# Changing a minibinder against a Micrococcales HIT family protein

The target is a HIT family protein from Micrococcales.

Target sequence: MATRSHEPQQYVCPFCQLQRGNFDEWNRPSDIVAVSEHAYARVAPKWWPNNPGAVLVMPRMHVENIYALPSDIGHDLWDLTQRIATGVRASYDCEGTSIRQHNEPAGDQDVWHVHVHVFPRFVGDELYLRHRESEWVTPDERAHFGQLLRRELGEPIDFGELGTPLG

Starting binder sequence: VDPASERDFKRAGLTPDQADRLMVKYIRLRWRFKAFMQRFDPGSEEDQRRRREFQREIAEFERRHPATARFLRRIDAKKR

Co-folded model of the target and the binder:
Amino acid sequence: MATRSHEPQQYVCPFCQLQRGNFDEWNRPSDIVAVSEHAYARVAPKWWPNNPGAVLVMPRMHVENIYALPSDIGHDLWDLTQRIATGVRASYDCEGTSIRQHNEPAGDQDVWHVHVHVFPRFVGDELYLRHRESEWVTPDERAHFGQLLRRELGEPIDFGELGTPLG
Amino acid sequence: VDPASERDFKRAGLTPDQADRLMVKYIRLRWRFKAFMQRFDPGSEEDQRRRREFQREIAEFERRHPATARFLRRIDAKKR
Repeated sequence: MATRSHEPQQYVCPFCQLQRGNFDEWNRPSDIVAVSEHAYARVAPKWWPNNPGAVLVMPRMHVENIYALPSDIGHDLWDLTQRIATGVRASYDCEGTSIRQHNEPAGDQDVWHVHVHVFPRFVGDELYLRHRESEWVTPDERAHFGQLLRRELGEPIDFGELGTPLG
Repeated sequence: VDPASERDFKRAGLTPDQADRLMVKYIRLRWRFKAFMQRFDPGSEEDQRRRREFQREIAEFERRHPATARFLRRIDAKKR
């Protein structure tokens, strides 16, 4: 079956810009917490009200949604997602984690590049009830979460390697 | 982290890991309070009680961890 596309013509993907080293207020080198062969992870620049420090895990290759995701990239993406969830569980003093991935507008996708959310969870945090109340977070607030996670994961990050687009 | 904050953390005897863990905990507490206040009902006795509990918890954290509190105040000042 043909795959639907919601990506605008000539889309400028923010995750691809981040990988190229095009930093701004919402995309800082300090956000990066882990890199694998085909994927990378960052502290999210928007946080849901009771779940600060959520992490995004993305393939390095531009892939719009899960339907077009090559299997080998998907395996690496999930392995990295597992490492991130483990690190969050170990370092955030949270009571659990939730993993979400959104496809198409009806699935709440708003960036046309596959990204997996890893949310720290707390009893009564109302994650699923408040999903539309996210807010932008300053680089200084995000930086401590990134530093904590990088230390927990044992992953010193050289962004120069990430800043080279995968061909 | 700015040089003044690094000096504050060192004076408090905090390792970088300890400082980050405290900051993450403090930011989460502040975000929880903000999230609660977004739906606060001033006519609810239960909400009034919970607001006072948040305020006490934040004040106690700030009293116990002044270096962490000073750092967040600097962040808040930059946003204005």

All structures here are modelled, so every effect on binding is a prediction rather than a measurement.

## Trial 1: Ala35Glu

What is the binding outcome of Ala35Glu in the starting binder, our first reference?

Prediction: No meaningful shift, so the reference stays. In helix 2, glutamate keeps alanine's contact with target Pro49, loses the backbone hydrogen bond to Arg130 and approaches the similarly charged Glu135. New contacts from binder Arg21 may compensate.

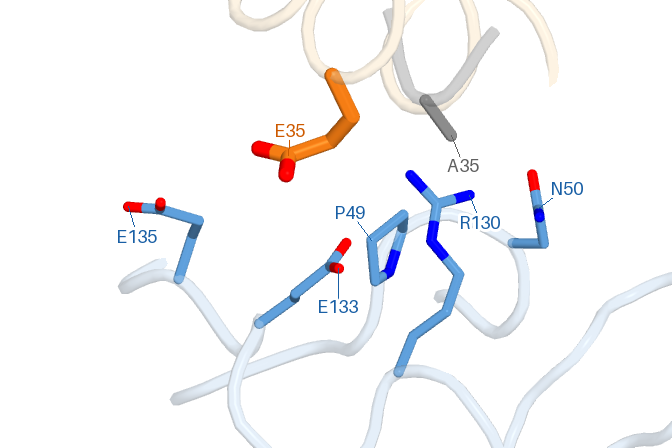
Ala35Glu near target Pro49, Arg130 and Glu135, with the old side chain gray, the new one orange and target residues blue. The close-ups each come from a single predicted structure, whose polar contacts are dashed; the description keeps to bonds found in a majority of the models.

## Trial 2: Val24Phe and Trp31Tyr

Do Val24Phe and Trp31Tyr together strengthen binding?

Prediction: No, binding gets far weaker. In the reference, Val24 rests against target His144, Phe145 and Leu148, and binder Trp31 against target Trp47, Pro49, Pro52 and Val137. The variant cannot be placed reliably, and neither helix 2 change can be blamed alone.

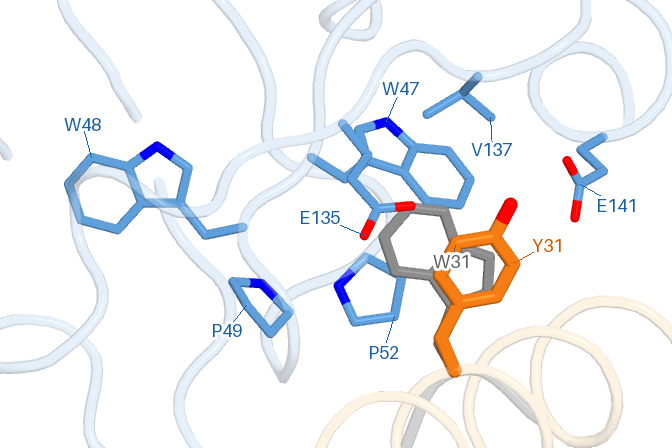
Trp31Tyr, overlaid on the reference pose, near target Trp47, Pro49 and Glu141.

## Trial 3: Arg32Tyr

Does Arg32Tyr compromise binding relative to the reference?

Prediction: Yes, it does. Arginine in helix 2 only grazes target Asn50, whereas tyrosine lies against Asn50 and Pro52. Neighbouring binder Trp31 shifts its hydrogen bonding from target Glu141 to the backbone of Trp48 and Pro49, so the added ring may disturb an existing fit.

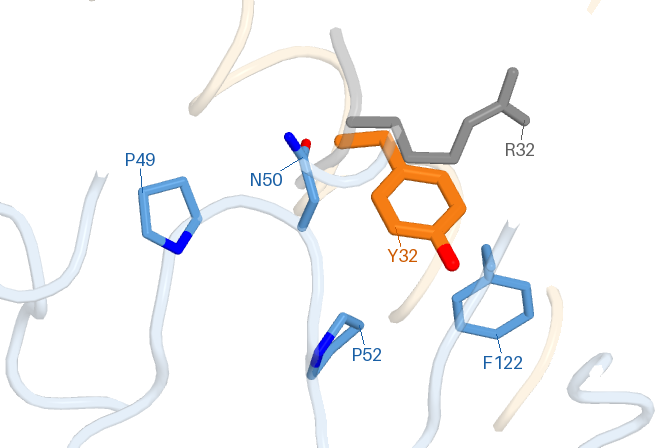
Arg32Tyr beside target Asn50 and Pro52.

## Trial 4: Pro16Asp and Asp17Glu

Is Pro16Asp with Asp17Glu favourable or unfavourable for binding?

Prediction: Unfavourable. Early in helix 2, either residue at position 16 merely brushes target Arg151. Binder Glu17 still touches that arginine but loses aspartate's salt bridge. The longer acid may fit less well, though the pair leaves the cause open.

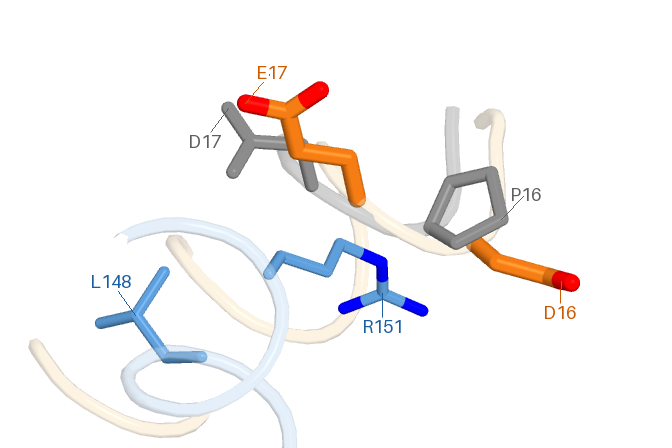
Pro16Asp and Asp17Glu near target Leu148 and Arg151.

## Trial 5: Ile27His

Is the Ile27His variant at least as good as the reference?

Prediction: No, it falls short. Isoleucine in helix 2 meets target Trp47, Glu141 and Phe145, while histidine keeps only the aromatic partners. A polar ring probably suits these nonpolar surfaces less than a branched hydrocarbon does.

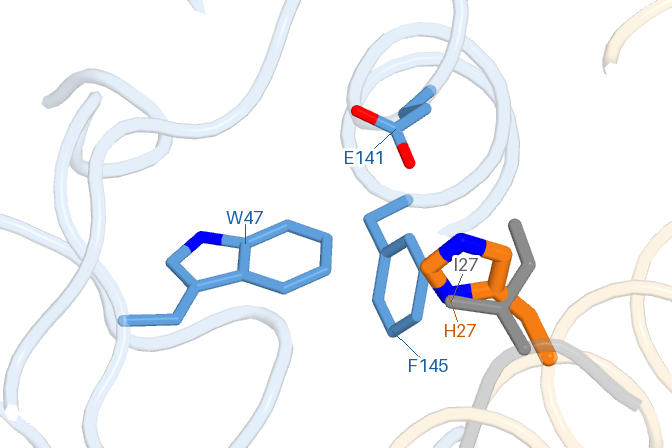
Ile27His among target Trp47, Glu141 and Phe145.

## Trial 6: Asp20Ala and Ala35Leu

What happens to binding with Asp20Ala and Ala35Leu?

Prediction: A large reduction. Binder Asp20 hydrogen bonds to target His144 and Gln147 and forms a salt bridge with Arg151, which an alanine side chain cannot do. Leucine adds bulk where binder Ala35 meets target Pro49. Either change could matter, and the variant's position on the target is too uncertain to tell.

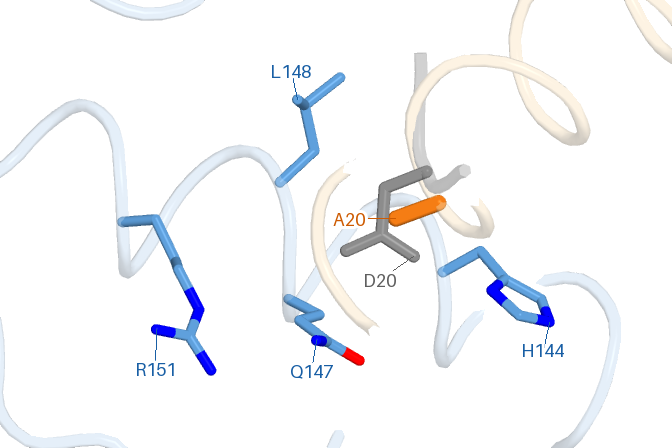
Asp20Ala near target His144, Gln147 and Arg151.

## Trial 7: Pro16Asp and Trp31Tyr

Does combining Pro16Asp with Trp31Tyr strengthen binding?

Prediction: No, it stays about the same, and the starting design remains the reference. Position 16 still hardly reaches target Arg151. Tyrosine loses tryptophan's contacts with target Pro49 and Pro52 but keeps Trp47, Val137 and the Glu141 hydrogen bond. This tolerance casts suspicion on Val24Phe in trial 2 and Asp17Glu in trial 4.

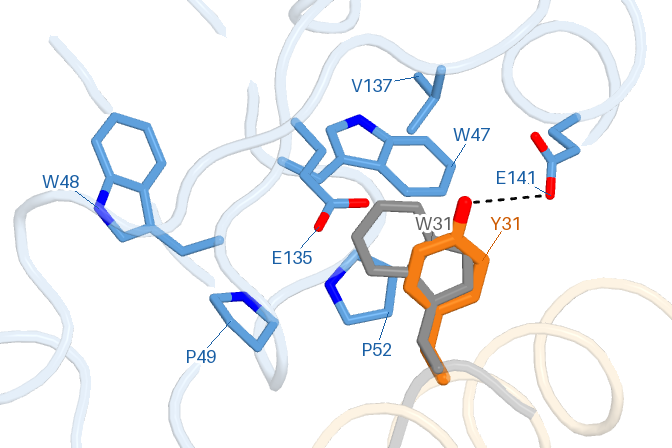
Trp31Tyr among target Trp47, Val137 and Glu141.

## Trial 8: Leu72Trp

Does Leu72Trp compromise binding?

Prediction: No, it is an improvement and becomes the reference. Leucine in helix 4 has no lasting target contact, but the larger tryptophan reaches target Glu141. Binder Val1 and Phe9 also settle against target His144. The gain may come from a broader interface or from altered packing within the binder.

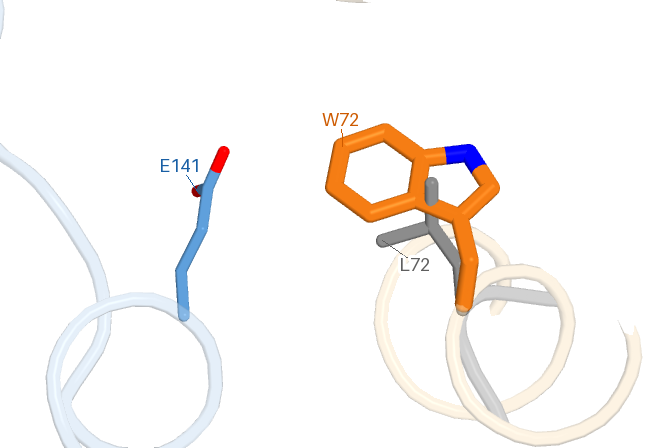
Leu72Trp beside target Glu141.

## Trial 9: Asp20Tyr

Is Asp20Tyr favourable or unfavourable?

Prediction: Strongly unfavourable. Tyrosine lies against target Gln147, Leu148 and Arg151, but aspartate's hydrogen bonds to His144 and Gln147 and its salt bridge with Arg151 disappear. Packing apparently cannot replace this polar network, whose loss could also explain trial 6.

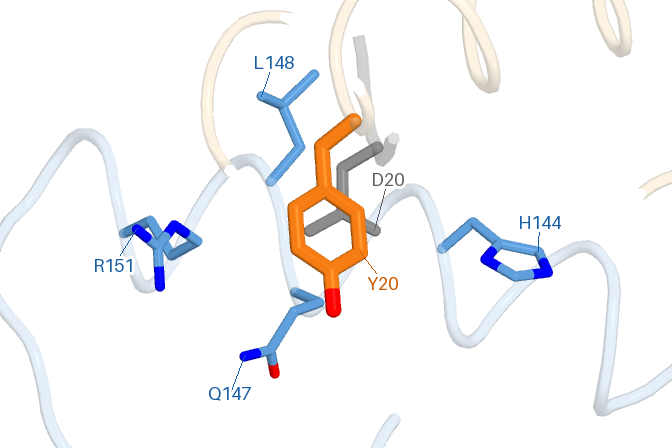
Asp20Tyr near target His144, Gln147, Leu148 and Arg151.

## Trial 10: Glu62Asp

With the reference as the bar, does Glu62Asp clear it?

Prediction: Yes, it surpasses the reference and replaces it. Neither acid at this helix 3 position holds a contact with the target. Binder Phe71 gains contact with target Asp140 while binder Phe9 leaves target His144, but these shifts do not clearly explain the gain.

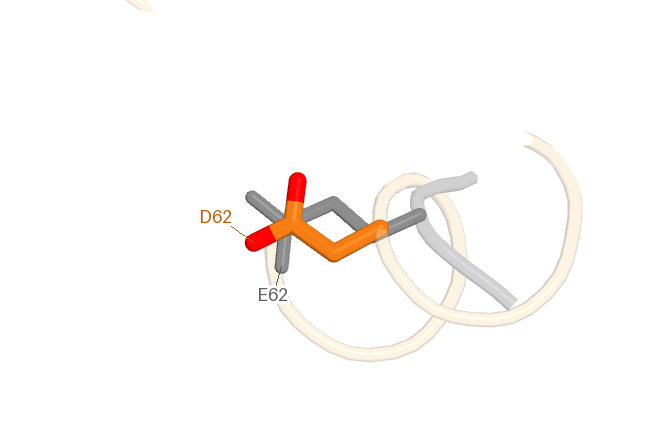
Glu62Asp, with no target residue close enough to draw.

## Trial 11: Trp72Asp

What is the binding outcome of Trp72Asp?

Prediction: A reduction. Tryptophan leans on target Glu141, whereas the short aspartate finds no stable partner on the target. Together with trial 8, this suggests that bulk helps here. An acid may also be poorly suited to the neighbourhood of a glutamate.

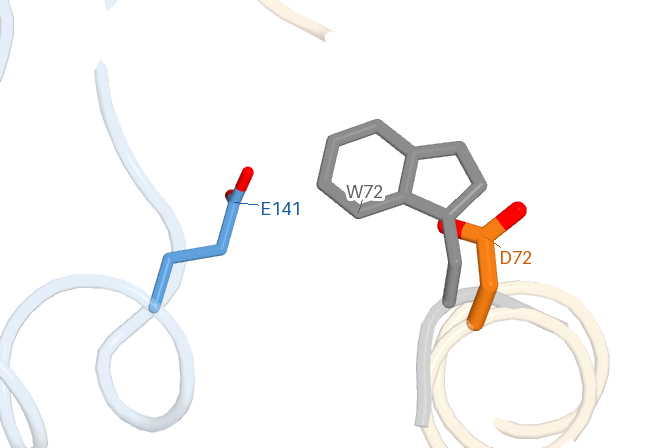
Trp72Asp near target Glu141.

## Trial 12: Val24Phe

Does Val24Phe alone strengthen binding?

Prediction: No, binding gets far weaker. Phenylalanine keeps valine's contacts with target Phe145 and Leu148 and adds Tyr92. However, binder Asp20 loses its hydrogen bond to target Gln147 and its contact with Leu148, and binder Arg21 loses its salt bridge with target Glu152. The ring probably wedges this part of helix 2 out of place.

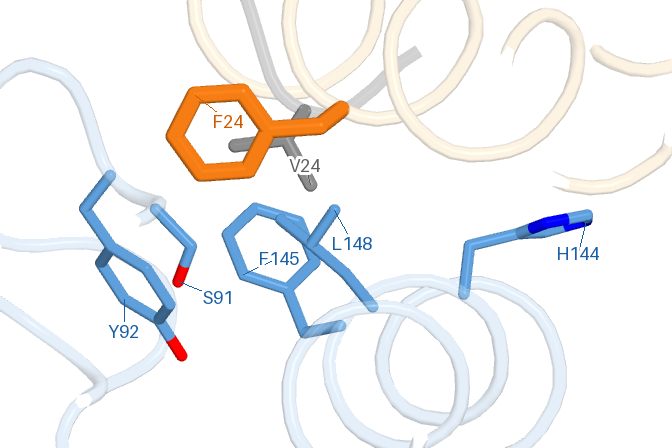
Val24Phe among target Tyr92, Phe145 and Leu148.

## Trial 13: Trp31Phe

Does Trp31Phe compromise binding?

Prediction: No, it matches the reference, which is retained. Phenylalanine touches target Trp47, Pro52, Val137 and Glu141, giving up the Pro49 contact and the Glu141 hydrogen bond. Aromatic packing therefore seems to matter more than that bond. Binder Trp72 also leaves target Glu141, so its benefit may not depend on that contact.

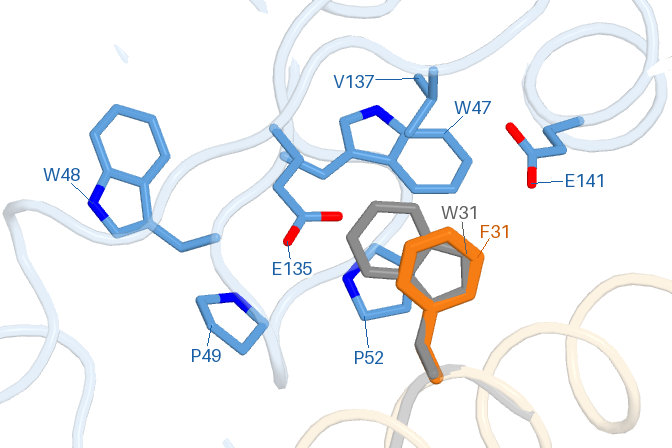
Trp31Phe among target Trp47, Pro52, Val137 and Glu141.

## Trial 14: Arg39Lys

Is Arg39Lys favourable or unfavourable for binding?

Prediction: Neither; it looks neutral and is not kept. Both side chains reach from helix 2 to form a salt bridge with target Glu133 while lying against the positively charged Arg130. Keeping the charge appears to preserve that balance of attraction and repulsion.

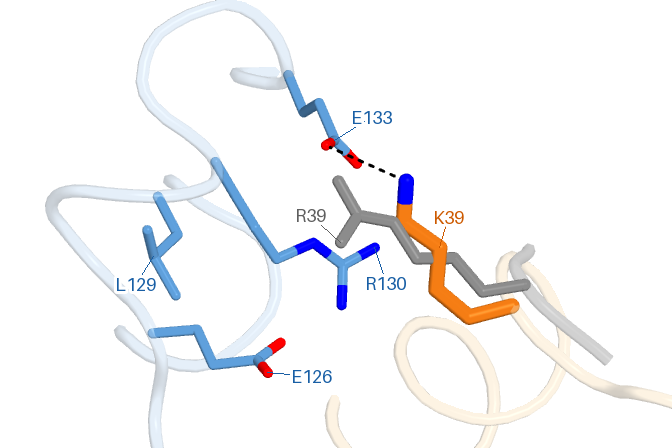
Arg39Lys near target Arg130 and Glu133.

## Trial 15: Lys34Gln

Does the Lys34Gln variant at least equal the reference?

Prediction: Yes, it matches the reference without replacing it. Lysine in helix 2 forms a salt bridge with target Glu135, while neutral glutamine makes no persistent contact. The bridge seems to add little, as is common when water competes for charged groups.

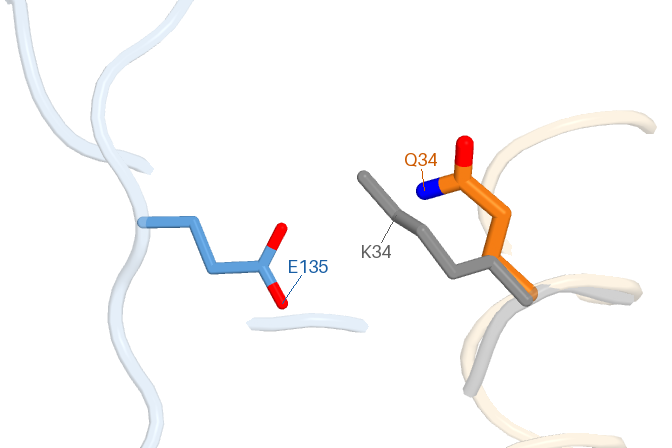
Lys34Gln near target Glu135.

## Trial 16: Ala19Ile and Phe71His

What do Ala19Ile and Phe71His together do to binding?

Prediction: They improve it, and both enter the reference. In helix 2, isoleucine just reaches target His144, where alanine has no regular contact. In helix 4, histidine trades phenylalanine's packing against target Asp140, Glu141 and His144 for a hydrogen bond to His144. A polar partner may suit that target histidine, but neither change can be credited separately.

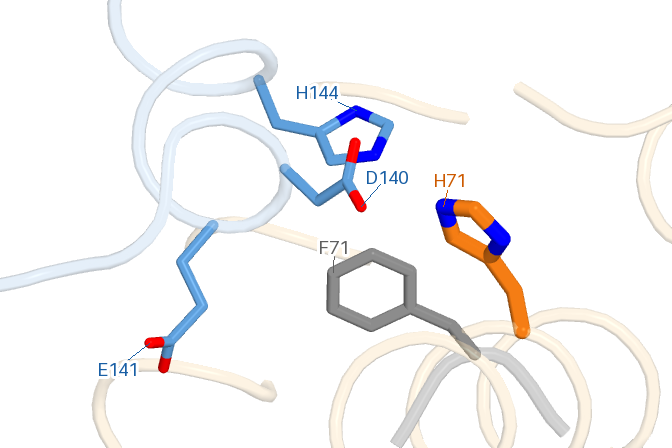
Phe71His near target Asp140, Glu141 and His144.

## Trial 17: Met23Tyr

Does Met23Tyr strengthen binding?

Prediction: No, it stays about the same, so methionine remains in helix 2. Tyrosine keeps the contact with target His144 and adds Phe145. Gains and losses elsewhere may cancel: for example, binder Arg21 regains its salt bridge with target Glu152, while binder Arg28 leaves target Pro52.

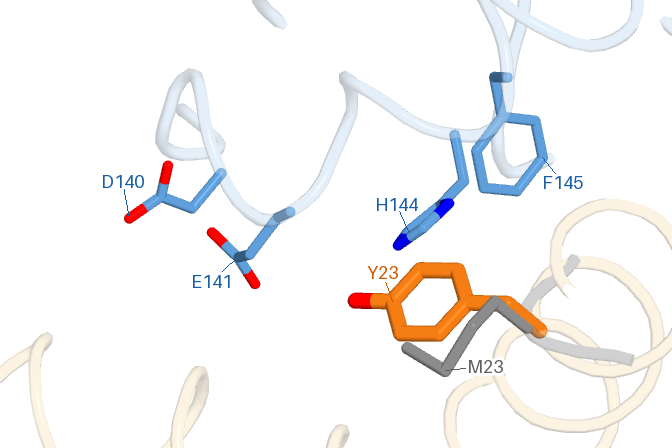
Met23Tyr beside target His144 and Phe145.

## Ala19Ile, Glu62Asp, Phe71His and Leu72Trp together

The best design carries these four changes. Its interface is modelled with confidence, and it is predicted to bind far better than the starting design.

Final binder sequence: VDPASERDFKRAGLTPDQIDRLMVKYIRLRWRFKAFMQRFDPGSEEDQRRRREFQREIAEFDRRHPATARHWRRIDAKKR

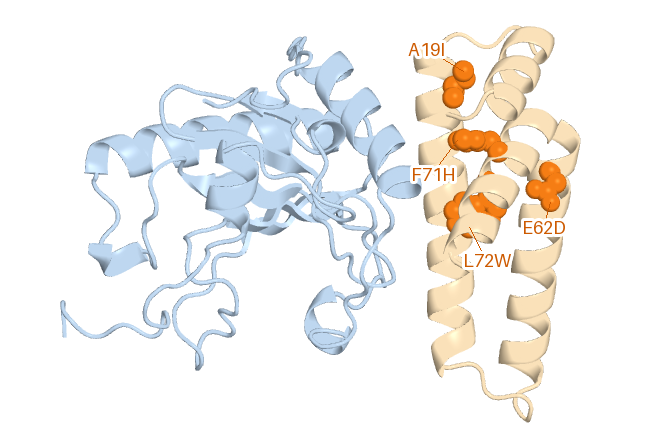
The final complex, with the target pale blue, the binder pale orange and the changed side chains as orange spheres.

The predictions favour preserving the centre of binder helix 2, which carries most of the interface. Position 20 suits aspartate, for its bonds to target His144, Gln147 and Arg151. Binder positions 24 and 27 suit compact, branched nonpolar side chains against target Phe145. Position 31 accepts tryptophan, tyrosine or phenylalanine against target Trp47 and Val137. Farther along, the binder tolerates glutamine at 34 and lysine at 39.

Around that centre, the predictions favour tryptophan at 72, histidine at 71 paired with isoleucine at 19, and, for unclear reasons, aspartate at 62. They argue most strongly against losing the acid at 20 or placing a bulky ring at 24. They also disfavour histidine at 27, tyrosine at 32, aspartate at 72 and possibly glutamate at 17.